Shaping a nanobody against a cupin domain

A tryptophan in a surface loop is the landmark of this site on a cupin type-2 domain-containing protein from Alphaproteobacteria. Around it lie other loops, a stretch of helix and parts of strands. Structures and outcomes here were all computed by a predictive model, and nothing was measured at the bench.

Target sequence: MPQKKKIDVPSLPAKIGTLYPPPYHTNTRARVKRALGDTAGLTQFGVNMTTLPPGTWSALPHWHEKEDEFVYIVSGHPTLVYGDTEEQLAPGDCAGFKAGEEIGHCLQNRTDSDVIVLEVGSRIAGERAYYPGLDLMADTASDAFYHHLDGTPYADIKRRGPDDD

Starting nanobody: EVQLQESGGGLVQAGGSLRLSCAASGRTDSLNVMGWFRQAPGKEREFVAEILWLSGSTYYADSVKGRFTISRDNAKNTVYLQMNSLKPEDTAVYYCAATSWRRVVYDYWGQGTQVTVSS

This is the structural model for those sequences.
Amino acid sequence: MPQKKKIDVPSLPAKIGTLYPPPYHTNTRARVKRALGDTAGLTQFGVNMTTLPPGTWSALPHWHEKEDEFVYIVSGHPTLVYGDTEEQLAPGDCAGFKAGEEIGHCLQNRTDSDVIVLEVGSRIAGERAYYPGLDLMADTASDAFYHHLDGTPYADIKRRGPDDD
Amino acid sequence: EVQLQESGGGLVQAGGSLRLSCAASGRTDSLNVMGWFRQAPGKEREFVAEILWLSGSTYYADSVKGRFTISRDNAKNTVYLQMNSLKPEDTAVYYCAATSWRRVVYDYWGQGTQVTVSS
Repeated sequence: MPQKKKIDVPSLPAKIGTLYPPPYHTNTRARVKRALGDTAGLTQFGVNMTTLPPGTWSALPHWHEKEDEFVYIVSGHPTLVYGDTEEQLAPGDCAGFKAGEEIGHCLQNRTDSDVIVLEVGSRIAGERAYYPGLDLMADTASDAFYHHLDGTPYADIKRRGPDDD
Repeated sequence: EVQLQESGGGLVQAGGSLRLSCAASGRTDSLNVMGWFRQAPGKEREFVAEILWLSGSTYYADSVKGRFTISRDNAKNTVYLQMNSLKPEDTAVYYCAATSWRRVVYDYWGQGTQVTVSS
């Protein structure tokens, strides 16, 4: 049967939660992510449709060593945390985060309705991400992925969602 | 600053029930998540349950699912832990804890309340 080129987003599998090791997983337990770019076979950048239920963060405040990041607000009114500043966004608003800019950023849903965000990020080999103030680093080349800043890996890395401690 | 005060601990027989309370005071408008942890003698502090202040969503450690219920009373800035079907292995000091929107981890802690489950 011929396949449609259009992605049927509601039918895509959802990844719930994150790989953050305890205690860093608390605010992302309910994050819902659908991989649009991967579904389309795109390899040079990621494109994800992300739902943040009330109280949910898109990520810990973080910055990327090599990969650019861009977000577009589809629905809802998240707070953009960017270093020491906070700014509420509305549908249609955008933000970009240049690789190597050492200012932590994330979105937080401080409202009582879902936030829906389109997230785009480049994919570059040997990428690392850092979390200002935390003993945590992400290394895309490492099987463990998350490490302490001294390079030792966190143990027991797995996806942690609403049903995990 | 947020201050947390636990109450309701005590001695109870196995199979019994106990309800813990945690009252929050101070800058409570910044609170994001409240939860319960416990520490048995000689063991690491472990997660028990948490509730998102805004949504009311709850999450539990596997060891307590089906037996413990966390709830909140927003008007009193208080969370509760209803502990049913208690077992001797539930014996621990129970700590109330909280996060704020600008903190990644639990950084507000109560002083703890002892729960002892006798066989």

Numbering is sequential along each chain, with no antibody scheme. In the starting model, Trp101 of the binder's CDR3 lay against target Gly55, Trp57 and Gln108 through Arg110, while binder Val104 and Val105 covered target Pro23, Tyr24, Leu60 and Leu134. Asn32 in CDR1 hydrogen-bonded to target Asn27, and Glu50 and Tyr59 in CDR2 engaged target Arg29. Each variant was compared with its parent sequence, the best design up to that point.

Arg102Tyr and Arg103Ser, both in CDR3, were favored by the calculation and carried forward. Position 102 gave up a salt bridge to target Glu86 and a hydrogen bond to the backbone of target Gly83, while 103 stayed peripheral. Binder Trp101 lost contact with target Trp57, but binder Asn32 gained packing and a hydrogen bond at target Gly55. Evidently the salt bridge was dispensable.

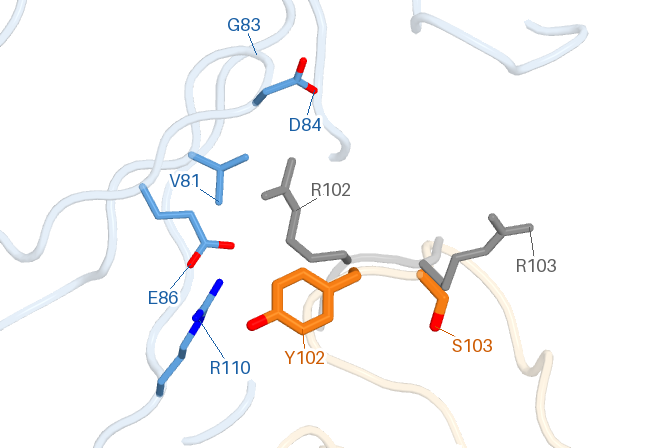
Arg102Tyr and Arg103Ser near target Gly83, Glu86 and Arg110, with old side chains gray, new ones orange and target residues blue. Only one of the repeated predictions is pictured each time, with dashes for its possible hydrogen bonds; a bond that most other predictions lack is treated as absent in the text.

Leu52Val in CDR2 with Ser103Leu in CDR3 scored about level with the parent sequence, which was kept. Both positions only grazed the target before and after, probably explaining their tolerance. Binder Trp101 regained target Trp57 without apparent benefit.

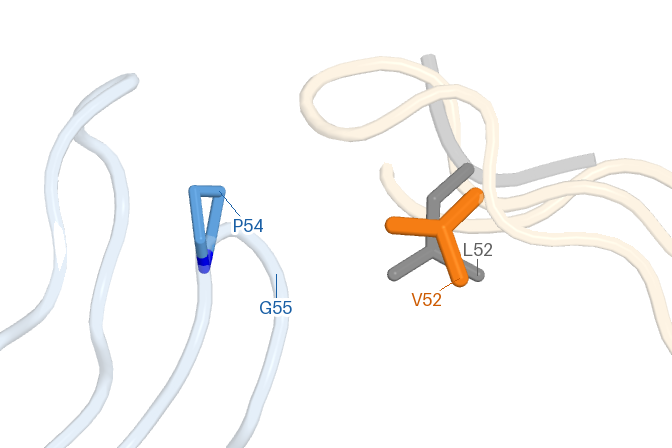
Leu52Val beside target Pro54 and Gly55.

A variant combining Val33Ser, Leu52Trp, Tyr59Phe and Tyr102Phe, across all three CDRs, scored far below the parent sequence. The new tryptophan spread over target Arg29, Ala30 and Pro54 through Thr56, yet binder Asn32 no longer packed against target Gly55, and position 33 lost its light touch on target Asn27. Both phenylalanines kept the tyrosines' contacts. Bulk at 52 may have disturbed CDR1, though no single change can be blamed.

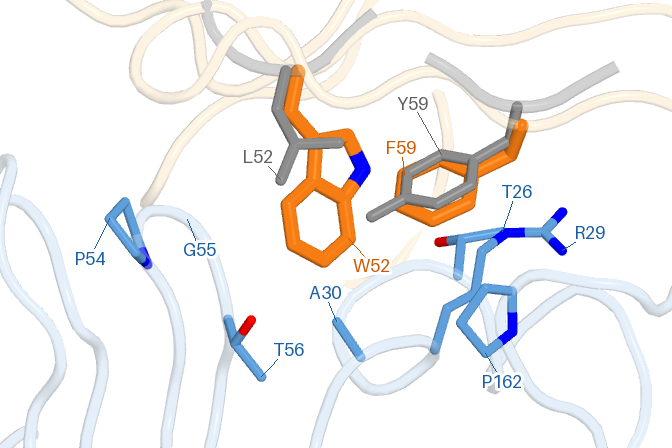
Leu52Trp and Tyr59Phe with target Arg29, Ala30, Pro54, Gly55 and Pro162.

With Ser55Tyr in CDR2 and Trp101Tyr in CDR3, the nanobody was predicted to bind much more weakly, and it could not be placed reliably. Ser55 had rested on target Pro54, and Trp101 had bridged target Gly55 and the Gln108 to Arg110 segment. A tyrosine may be too small to replace that indole, although crowding at 55 is also possible.

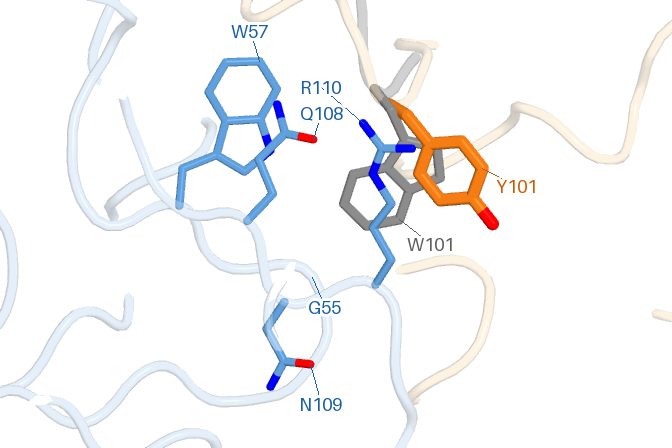
Trp101Tyr laid onto the parent pose, with target Gly55, Trp57, Gln108 and Arg110.

Glu50Arg and Leu52Ile in CDR2, together with Val105Ile and Tyr106Glu in CDR3, were strongly disfavored, leaving no trustworthy complex to inspect. Glu50 had formed a salt bridge with target Arg29, so charge repulsion is a plausible cause. The CDR3 changes, beside target Pro23, Tyr24 and Thr26, could also have contributed.

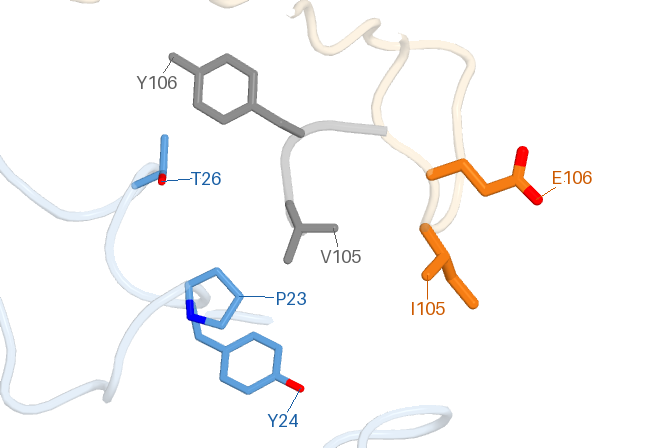
Val105Ile and Tyr106Glu laid onto the parent pose, near target Pro23, Tyr24 and Thr26.

Tyr59Trp, Trp101Asn, Tyr102Arg and Val105Phe together scored far below the parent sequence, again without a dependable binding mode. The set altered the packing partners of target Arg29, Gln108 and Tyr24 at once. Trading the broad indole at 101 for a small amide seems the likeliest cost.

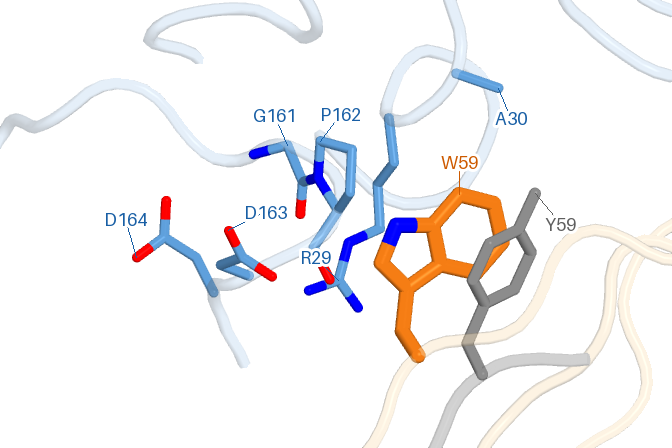
Tyr59Trp near target Arg29, Ala30 and Pro162.

Val33Thr in CDR1 and Ser100Lys in CDR3 were heavily disfavored by the calculation, which found no convincing placement. The original residues had merely brushed target Asn27 and Trp57, respectively, so the contacts do not explain the drop.

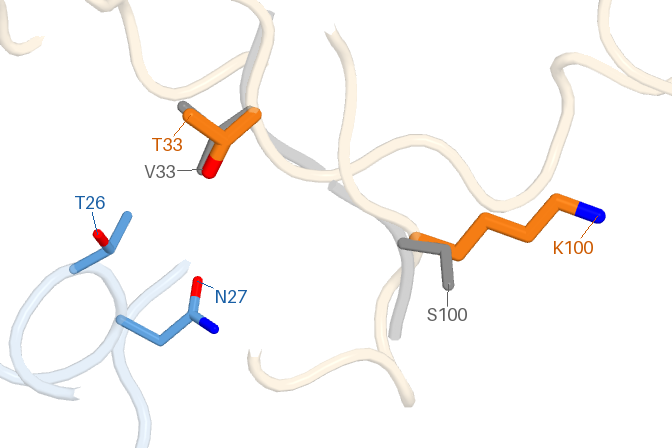
Val33Thr and Ser100Lys with target Thr26 and Asn27.

The CDR2 pair Ser55Arg and Tyr59Arg gave a variant predicted to bind more weakly. Arg55 added a hydrogen bond to the backbone of target Asp112, and Arg59 a salt bridge to target Asp165. However, Arg59 also sat close to target Arg29, and framework Phe47 lost its contact with target Asp165. Repulsion between the arginines may have outweighed the gains.

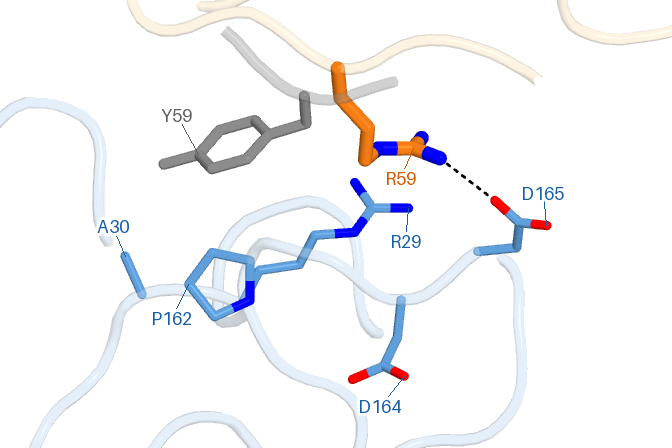
Tyr59Arg among target Arg29, Pro162 and Asp165.

Leu52Tyr and Ser55Ile, also in CDR2, left the prediction essentially unchanged and were not retained. Tyr52 hydrogen-bonded to the backbone of target Thr26 and leaned on target Gly55, Ile55 stayed on target Pro54, and binder Tyr106 settled against target Thr26. The added contacts brought no clear advantage.

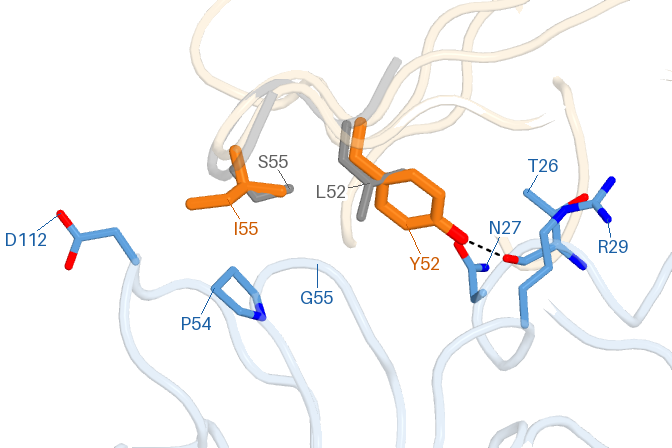
Leu52Tyr and Ser55Ile with target Thr26, Pro54 and Gly55.

Thr99Val and Val104Pro in CDR3 scored above the parent sequence, and this variant replaced it. Position 99 remained at the fringe of target Thr26 and Asn27. Val104 had touched target Tyr24, Trp57, Leu60 and Leu134; proline kept only Leu134, but its backbone hydrogen-bonded to target Asn27, and binder Trp101 recovered target Trp57. Proline restricts the backbone and may have held the loop in a suitable shape, although Val99 could share the credit.

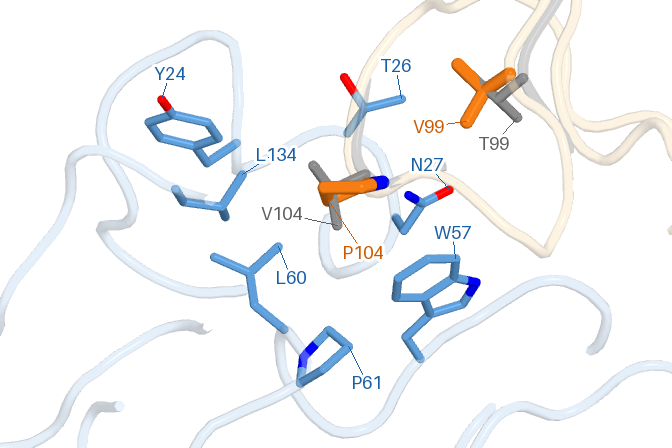
Val104Pro and Thr99Val with target Tyr24, Asn27, Trp57 and Leu134.

Leu54Phe with Tyr59Ile, both in CDR2, was disfavored. Phenylalanine met the same target residues as leucine, Pro54 and Arg110. Ile59 still touched target Arg29 and reached Asp165, but binder Glu50 lost its packing against that arginine. A flat ring at 59 may support this cluster better than a branched side chain.

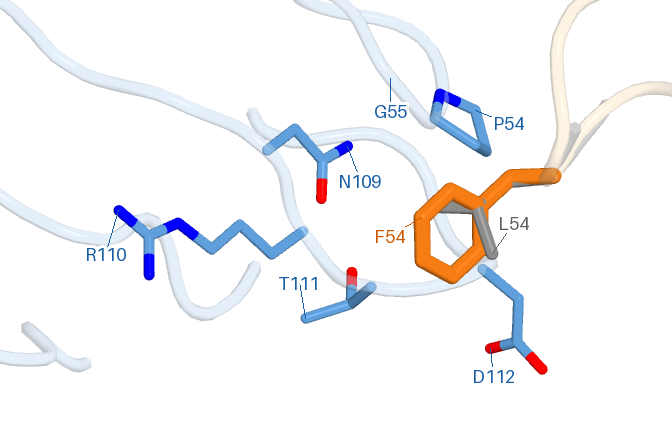
Leu54Phe beside target Pro54, Arg110 and Thr111.

The variant carrying Asn32Arg in CDR1 and Trp101Gln in CDR3 was predicted to bind far more weakly, and it adopted a different pose. The hydrogen bonds from position 32 to target Asn27 and Gly55 vanished, leaving a glancing contact with target Asp143, and Gln101 found no stable partner. Two likely anchors had been removed together.

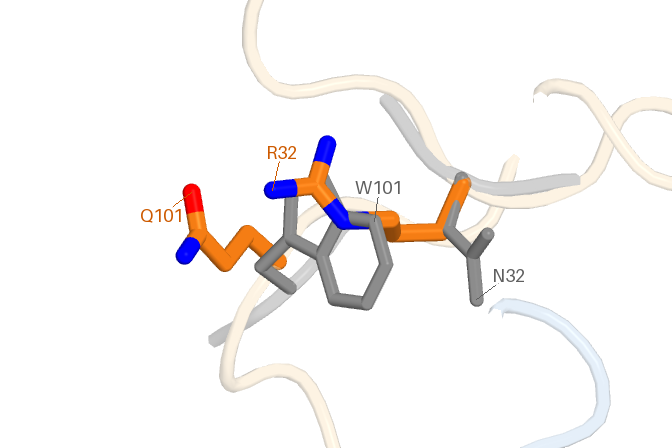
Trp101Gln and Asn32Arg, with the parent binder laid onto the variant's pose.

Leu52Ile, Trp53Leu and Ser57Gly in CDR2, plus Asp107Asn in CDR3, gave a variant predicted to bind more tightly, which became the parent sequence. Ile52 skimmed target Pro54 and Gly55, much as leucine had skimmed Pro54, and the other positions made no persistent target contact before or after. The contacts offer no explanation; an effect on loop conformation is possible.

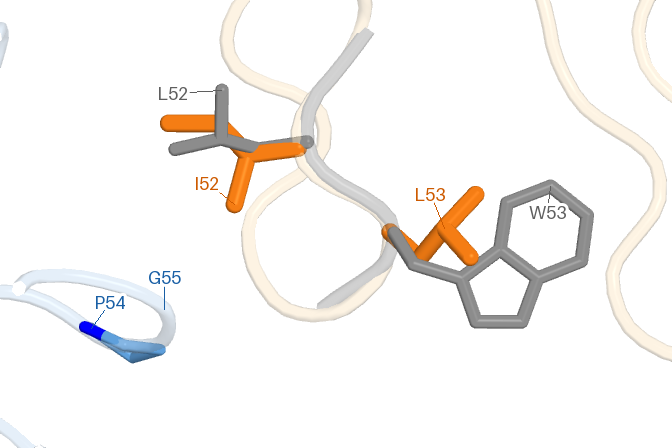
Leu52Ile and Trp53Leu near target Pro54 and Gly55.

Tyr59Phe and Pro104Gly scored below the new parent sequence. Phe59 still lay against target Arg29. Gly104 preserved the backbone hydrogen bond to target Asn27 but lost target Leu134, suggesting that proline's packing or rigidity mattered, though the missing hydroxyl at 59 cannot be excluded.

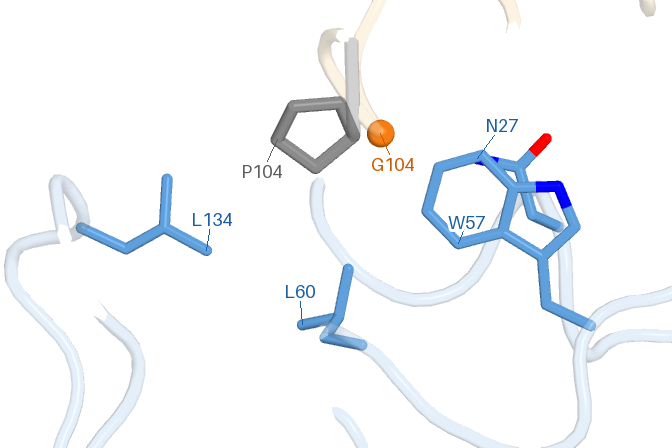
Pro104Gly with target Asn27, Trp57, Leu60 and Leu134.

Ser100Gly and Pro104Ile, both in CDR3, were disfavored by the calculation. Gly100 stayed marginal, while isoleucine reached target Tyr24, Trp57, Leu60, Pro61 and Leu134. The backbone hydrogen bond to target Asn27 moved to binder Ser103, and binder Trp101 lost target Trp57. Wider hydrophobic coverage may have failed to pay for a looser loop.

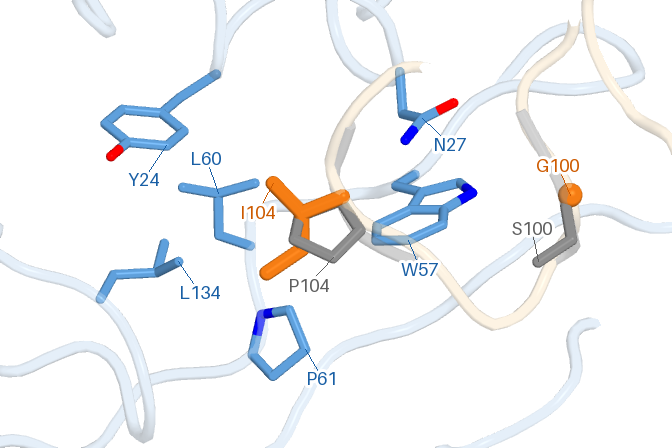
Pro104Ile and Ser100Gly with target Tyr24, Trp57, Leu60, Pro61 and Leu134.

Tyr59Arg, Ser103Leu, Pro104Glu and Val105Ile together scored far below the parent sequence. Arg59 again approached target Arg29 while pairing with target Asp165, and Glu104 put a carboxylate against the hydrophobic target residues Trp57, Leu60 and Leu134. Leu103 stayed peripheral, Ile105 lost target Tyr24, and binder Val33, Glu50 and Leu54 each lost packing. The two poorly matched charges probably contributed.

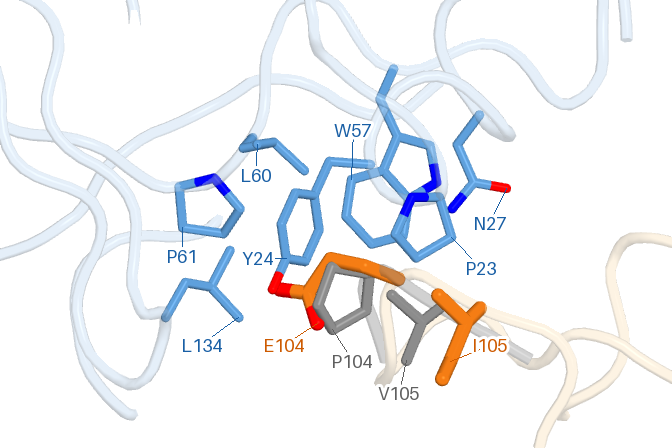
Pro104Glu and Val105Ile with target Pro23, Tyr24, Trp57, Leu60 and Leu134.

The best design overall carried Leu52Ile, Trp53Leu, Ser57Gly, Thr99Val, Arg102Tyr, Arg103Ser, Val104Pro and Asp107Asn. It scored far above the starting nanobody, with a confidently predicted interface.

Final nanobody: EVQLQESGGGLVQAGGSLRLSCAASGRTDSLNVMGWFRQAPGKEREFVAEIILLSGGTYYADSVKGRFTISRDNAKNTVYLQMNSLKPEDTAVYYCAAVSWYSPVYNYWGQGTQVTVSS

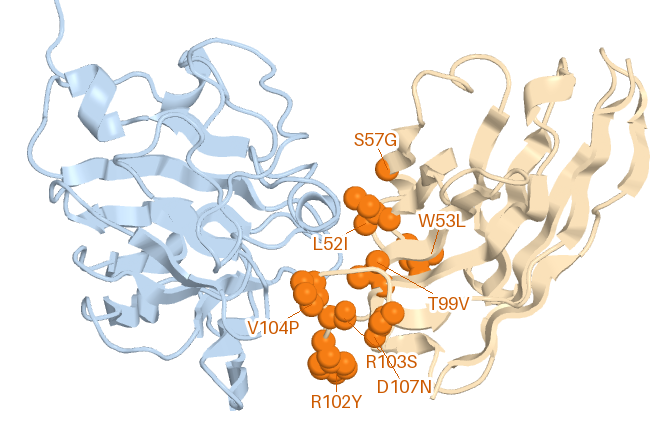
The final complex, with the target pale blue, the binder pale orange and side chains differing from the start as orange spheres.

For this target, the predictions favored a broad aromatic, Trp101, spanning target Gly55, Trp57 and Gln108 through Arg110, and a small amide, Asn32, hydrogen-bonding to target Asn27 and Gly55. At target Arg29 they favored an acid and a tyrosine, binder Glu50 and Tyr59. Compact nonpolar binder residues completed the interface: Pro104 on target Leu134 with its backbone bonded to Asn27, Val105 on target Pro23 and Tyr24, Leu54 on target Pro54 and Arg110, and Val33 on target Thr26.

The calculation disfavored variants with positive charge near target Arg29, an acid against the hydrophobic patch, a smaller residue at 101, or replacements for Val33, Ser100 or Pro104. Since the changes always came in groups, these preferences remain inferences. Extra contacts alone were a poor guide, and the favored designs kept the likely anchors while the loops around them changed.